A surface that mixes acidic side chains with exposed aromatic rings poses a chemical problem: a binder must cover the nonpolar groups while compensating every charge it takes out of water. The site considered here, on an SMI1/KNR4 family protein from Pseudomonadota, was such a surface.

Target sequence: MARDQTIYLLEKMKNRNSRDPNHGTQILGASEPLLEISTFADSFVRPLSPMLRSRFQFCGSWKNARLSQNWLSLTEIRDAKNNETLSKWVALRTENSYDNDPPGCVAAENCAVFSYNPYEPEETYLVWEDGKEEPLVWEYFGWDYLRFENLNHYLEYIVGDRTVDDSGRIQAEP

Starting nanobody: QVQLQESGGGLVQPGGSLRLSCAASGTYKFRLTVGWYRQAPGKERELVASIGKKGKTFYAESVEGRFTISRDNVKNTLYLQMNSLKPEDTAMYYCRDSLDNSWGQGTQVTVSS

The two are predicted to dock like this:
């Protein structure tokens, strides 16, 4: 049977983090029996795409999943407005969004928060485009970002299988 | 191989000033957000200031108005101007390149009478 590539990449990410003495201690919460992800539009949820289903089947919350970023469970994404620090970063990002940048310059039903750093403005957003099942992944570092075509491309970057373009542009390509 | 080197730390009296520098050597170029962090004894490392590739800045509340971060993309150097220094600014100061997740070796700042 074909291996679930998303699960394979998540396991590789977890193992690499565990071997890095400078990486924070990871804490993985239990997966949740939920099949939808809340967007920034209060009355609008989206079904989990295949890669997102694998991500949320792998675990719920994941503290220190990506450096100091905590990856949110589906419940935490639904309740994101109750998270004071996350709400502060989302508001700051929204006020400073430009062109087509999430979250401020995309329709609320096409955007969800995926993760955040509790100490500084680093967050990751999912952005849905018409005709695409898998959302784009936008990872912010302060005022800069990297953009990925889907979760697997983002995971490949995290585990070292994909590189960023030397031009300094975020890379959407394999 | 990324090589980041901080400099400019030292002993200074309260109210004094210091200017920290972080140089990247070789062919390495800062491409995205870079920042200064500090760690005091017994405390966790915290963000002091960061600056994006287009010059937009972020400051911790405790240093805003007193510290100024800047970058010189030609010299590929990051700076932190620290004015009106206080004893609570005493810490080891580090630079970090977000894209490469690289840290420097640190430079000590000590503010005491």

All complexes were modeled, so structures and binding outcomes alike were predictions rather than measurements. Numbering ran sequentially along each chain, not by an antibody scheme. Each design was made from the best so far, the parent sequence. Mutated positions belonged to the binder, and the residues they touched to the target.

The first design changed T to A at position 33 and F to S at position 58. T33, in CDR1, packed against F141 and hydrogen-bonded to its backbone and to D144, while F58, in CDR2, lay against W89, L92 and P121. In predicted binding, the pair was a large step backward. No reliable complex emerged, plausibly because a hydroxyl and an aromatic ring were removed together.

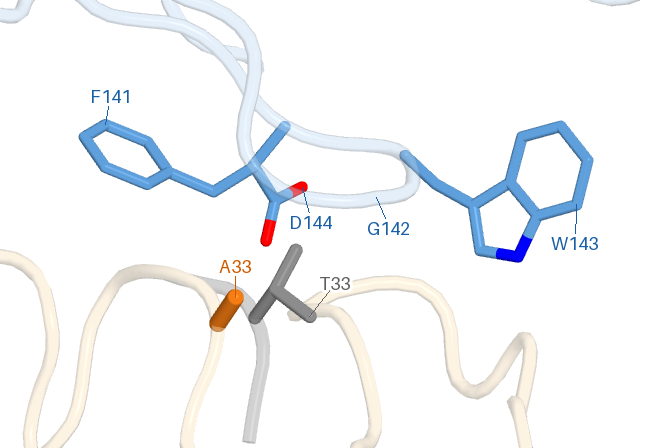
T to A at position 33 beside target F141 and D144, with the old side chain gray, the new one orange and target residues blue. Throughout, dashed lines are the polar contacts of just the one model drawn; the discussion ignores those that don't recur across predictions.

The second design changed K to Y at position 53 in CDR2, where lysine rested on D144 and made a backbone hydrogen bond to it. Here the mutation kept predicted binding steady and was not retained. Tyrosine preserved only the hydrogen bond, suggesting that the lysine's packing mattered little.

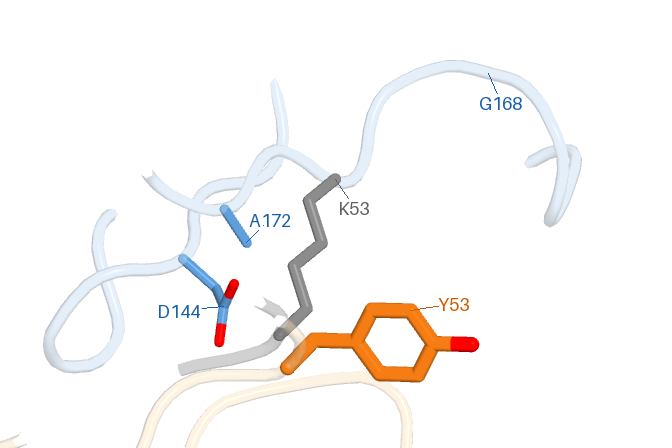
K to Y at position 53 near target D144 and A172.

Next came L to E at position 32 and S to G at position 98. L32 in CDR1 touched D144 and L146, and S98 in CDR3 touched F141. This variant was predicted to bind far more loosely and could not be placed with confidence. A carboxylate beside D144 may have been repelled, or glycine may have slackened CDR3.

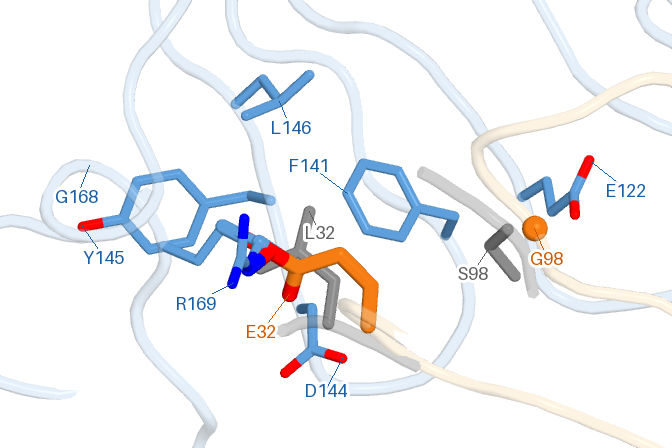
L to E at position 32 and S to G at position 98 near target F141, D144 and L146.

The fourth design changed R to T at position 31 and K to I at position 56. R31 formed a salt bridge with D166, while K56 hydrogen-bonded to N96 and lay against W143. The mutations rendered the modeled binder much less potent at binding. Its placement was uncertain, perhaps because two positive charges facing an acidic target were gone.

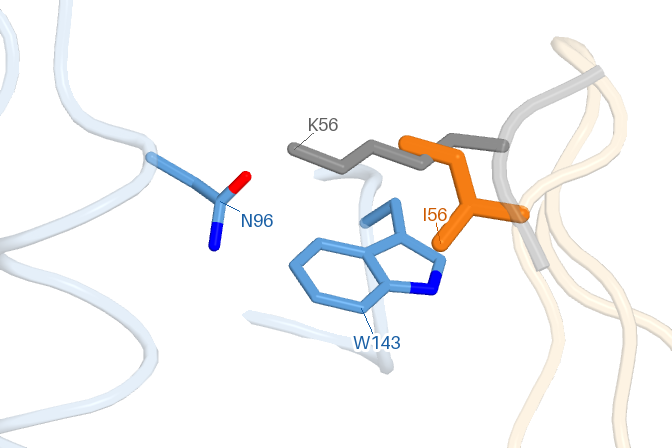
K to I at position 56 near target N96 and W143.

The fifth design changed T to I at position 33, the partner of F141 and D144, and L to E at position 99, which touched L146 and V164. With these mutations, predicted association deteriorated sharply, leaving no dependable structure. Isoleucine lacked the hydroxyl and glutamate brought charge to a nonpolar patch; either could have been responsible.

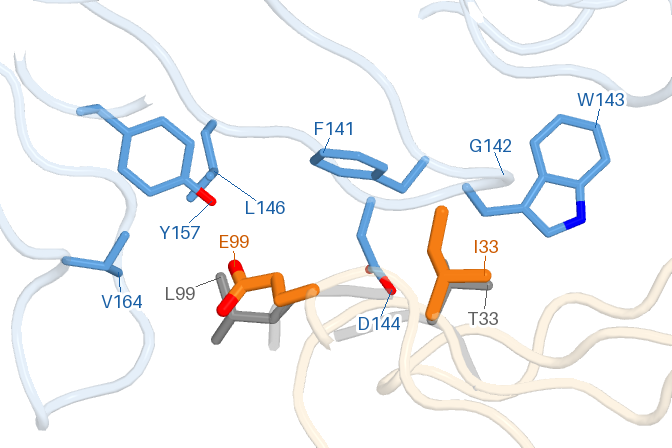
T to I at position 33 and L to E at position 99, overlaid on the parent's pose near target F141, D144 and L146.

The sixth design changed K to R at position 53 and T to V at position 57, whose backbones bonded to D144 and W143, respectively. In modeled binding, this was a step backward. Both bonds survived, but the binder's L32 lost contact with L146, hinting at a shift that reached CDR1.

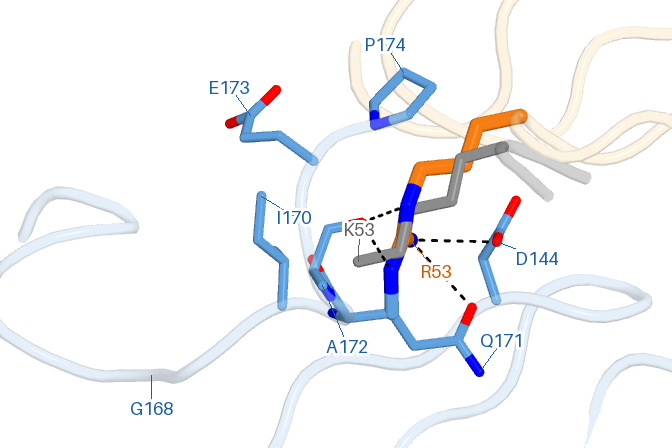
K to R at position 53 near target D144, I170 and A172.

In CDR3, S to P at position 98 was combined with L to V at position 99. Serine had touched F141, and leucine L146 and V164. Here computed binding stayed level, and the parent sequence stood. Proline still met F141, while V99 traded the packing for a backbone hydrogen bond to Y157, possibly an even exchange.

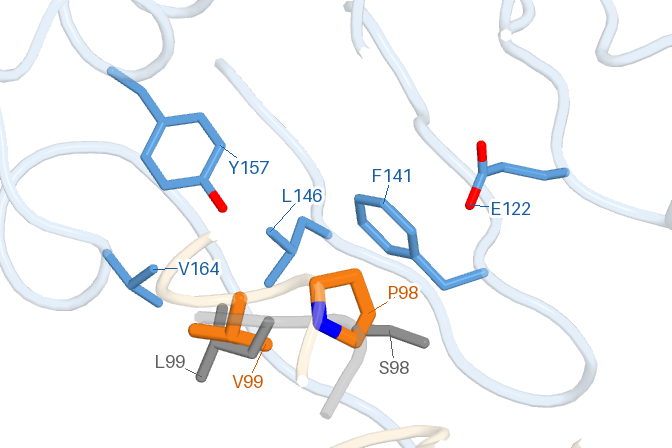
S to P at position 98 and L to V at position 99 near target F141, L146 and Y157.

The eighth design changed G to R at position 52, which only grazed D144, and F to M at position 58, which lay against W89, L92 and P121. The resulting binder was expected to hold the target far more loosely. No convincing complex formed. Arginine may have been too bulky, or methionine a poor substitute for a flat ring.

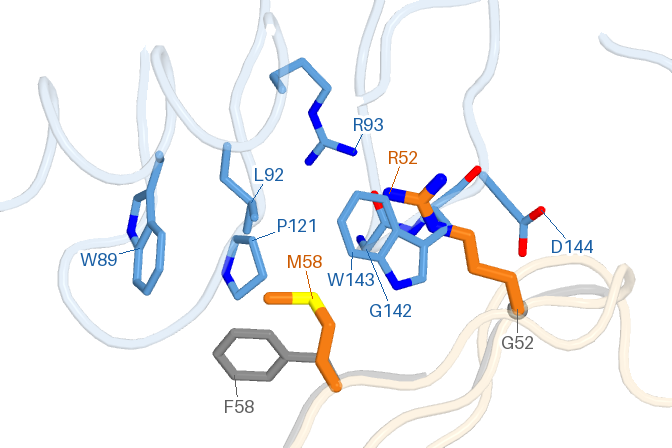
G to R at position 52 and F to M at position 58, overlaid on the parent's pose near target W89, P121 and D144.

The ninth design paired R to L at position 96 with S to P at position 98. R96 formed a salt bridge with E122, and S98 touched F141. The pair left the binder far less potent in predicted binding, without a settled orientation. Since proline had been tolerated earlier, the likelier cause was depriving E122 of its positive partner.

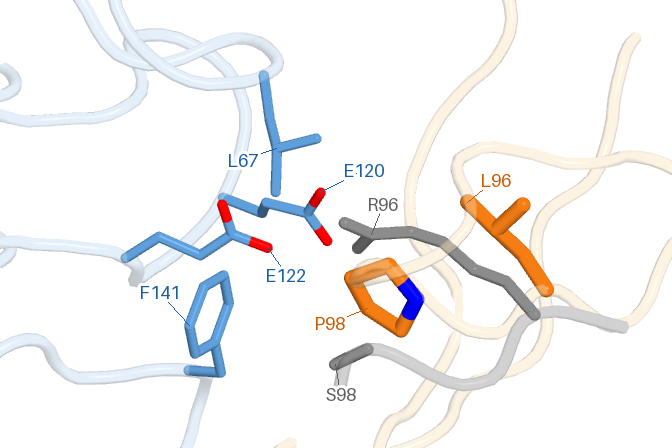
R to L at position 96 and S to P at position 98 near target E122 and F141.

The tenth design changed Y to K at position 28, which had no lasting target contact, and T to A at position 57, whose backbone bonded to W143. With these mutations, modeled association improved, and both entered the parent sequence. The contacts were unchanged and did not explain the gain, although lysine might have added long-range attraction to the acidic target.

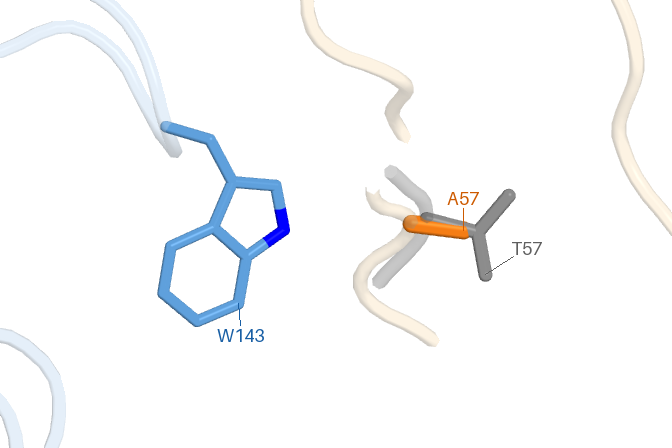
T to A at position 57 beside target W143.

The next design changed T to P at position 33, which engaged F141 and D144, and A to G at position 57, which bonded to W143. For predicted binding, this was a major setback, and no trustworthy arrangement was found. Proline had neither a hydroxyl nor a backbone NH, which probably broke the hydrogen-bond network, though glycine's flexibility could also have contributed.

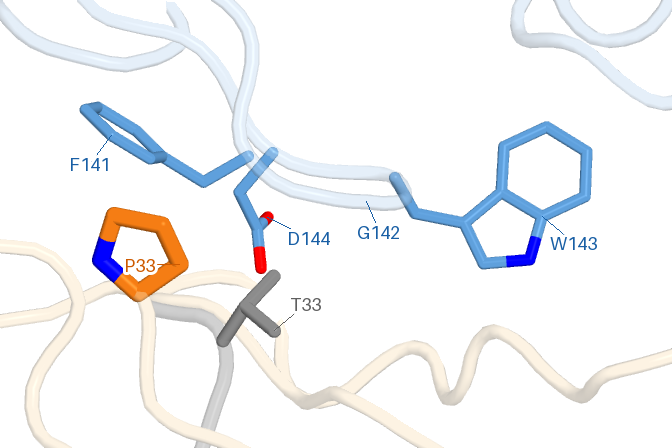
T to P at position 33 near target F141 and D144.

The twelfth design changed L to M at position 32, against D144 and L146, and F to Y at position 58, against W89, L92 and P121. Here the mutations raised predicted binding and were carried forward. Both residues kept their partners, and methionine also reached F141. Its longer, flexible chain may have fitted the target's strands more closely, but this design alone could not assign the credit.

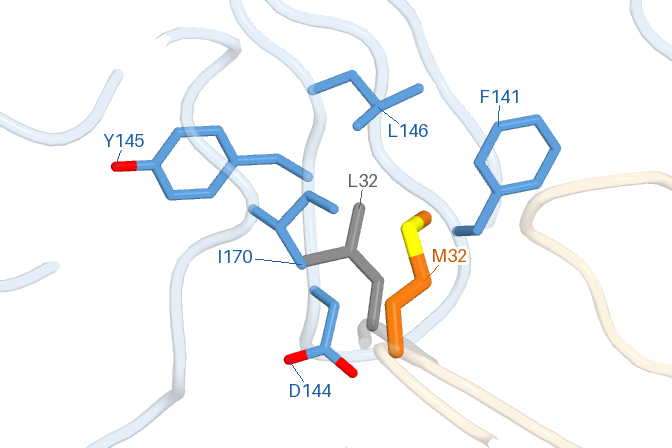
L to M at position 32 near target F141, D144 and L146.

The thirteenth design changed T to L at position 33, the partner of F141 and D144, and R to L at position 96, the partner of E122. So altered, the binder was predicted to bind much more weakly. Its contacts could not be resolved, but leucine side chains could presumably replace neither set of polar interactions.

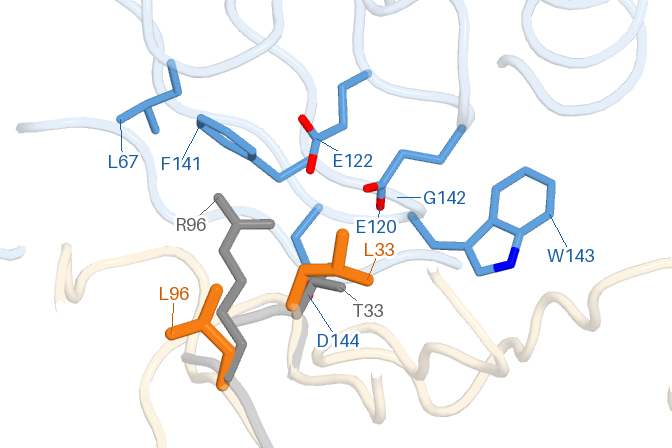
T to L at position 33 and R to L at position 96, overlaid on the parent's pose near target E122, F141 and D144.

A single mutation followed, S to R at position 98, where serine touched only F141. It made the modeled binder more potent at binding and joined the parent sequence. Arginine formed salt bridges with E122 and E139 and packed against L67, E122 and F141. These gains apparently outweighed its proximity to the target's positive R66 and two lost contacts, binder R96 with E122 and binder Y58 with L92.

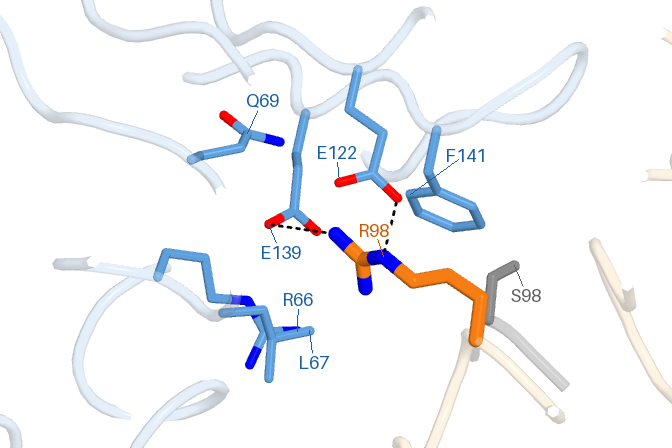
S to R at position 98 among target R66, E122, E139 and F141.

The fifteenth design changed N to S at position 101 in CDR3, where asparagine rested on L67. With this mutation, computed association deteriorated greatly. Serine hydrogen-bonded to D20 instead. Elsewhere in the binder, R98 left L67 and R66 and gained a salt bridge with E120, M32 lost F141, and Y58 regained L92. The new contacts seemingly could not repay the lost packing on L67 and F141.

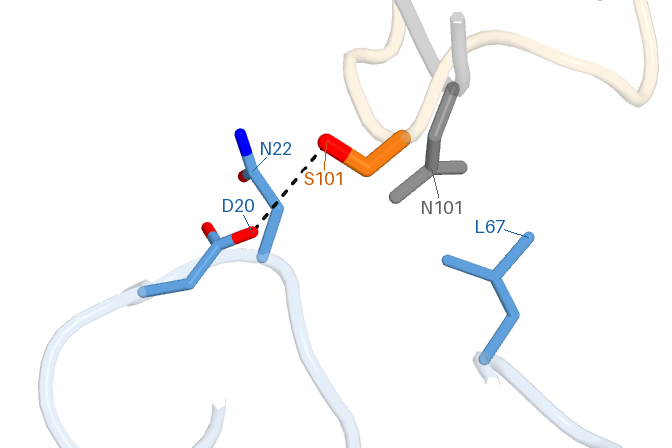
N to S at position 101 near target D20, N22 and L67.

The sixteenth design changed M to R at position 32 and L to V at position 99. By then M32 touched F141, D144, L146 and I170, and the L99 backbone bonded to Y157. In predicted binding, the pair fell behind the parent sequence. Arginine exchanged I170 for D166 and hydrogen-bonded to the backbones of D165 and D166, while valine left Y157 for F141. Placing a charge against nonpolar residues was the likelier cost, since valine had been tolerated before.

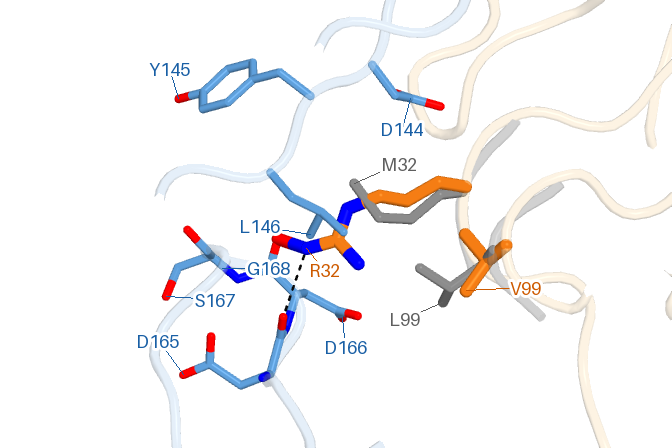
M to R at position 32 and L to V at position 99 near target L146, D165 and D166.

The seventeenth design changed Y to F at position 58, where tyrosine touched W89 and P121. Here predicted binding held steady, and the parent sequence was kept. Phenylalanine added contact with L92, while the binder's L99 lost its bond to Y157. The hydroxyl thus appeared dispensable, which pointed to M32 as the more probable source of the twelfth design's gain.

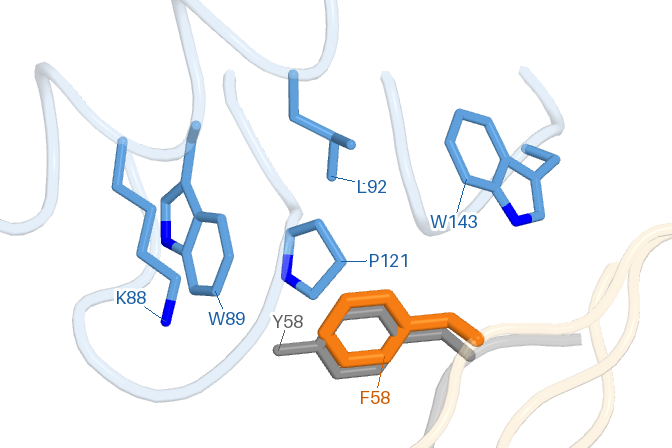
Y to F at position 58 near target W89, L92 and P121.

The best design overall was the fourteenth, carrying K28, M32, A57, Y58 and R98. Its interface was modeled with confidence, and it was predicted to bind far better than the starting nanobody.

Final sequence: QVQLQESGGGLVQPGGSLRLSCAASGTKKFRMTVGWYRQAPGKERELVASIGKKGKAYYAESVEGRFTISRDNVKNTLYLQMNSLKPEDTAMYYCRDRLDNSWGQGTQVTVSS

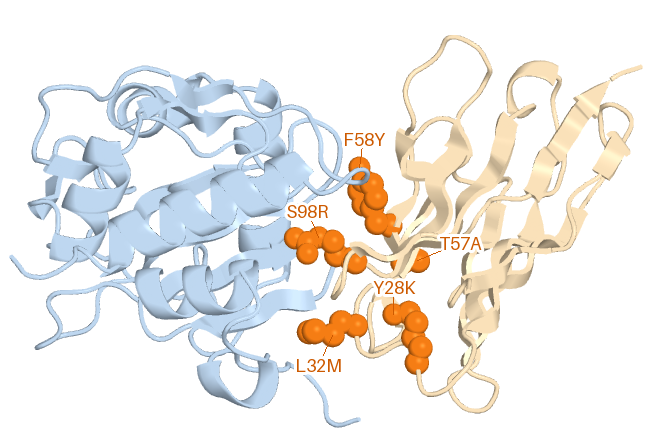
The final complex, with the target pale blue, the binder pale orange and side chains that differ from the start as orange spheres.

The predictions favored a binder that covered the target's F141 and L146 with a flexible nonpolar residue at position 32 and kept threonine at 33 to hydrogen-bond with F141 and D144. They also favored an aromatic ring, F or Y, at 58 against W89 and P121, arginine at 98 to pair with E122 and E139, and asparagine at 101 against L67. Positions 53, 57 and 99 bonded through their backbones and accepted some variation.

The predictions disfavored serine at 101 and, although only in paired mutations, any tested replacement of T33, a charge at 32, glutamate at 99, arginine at 52, loss of the ring at 58, and removal of the binder's positive charges at 31, 56 or 96.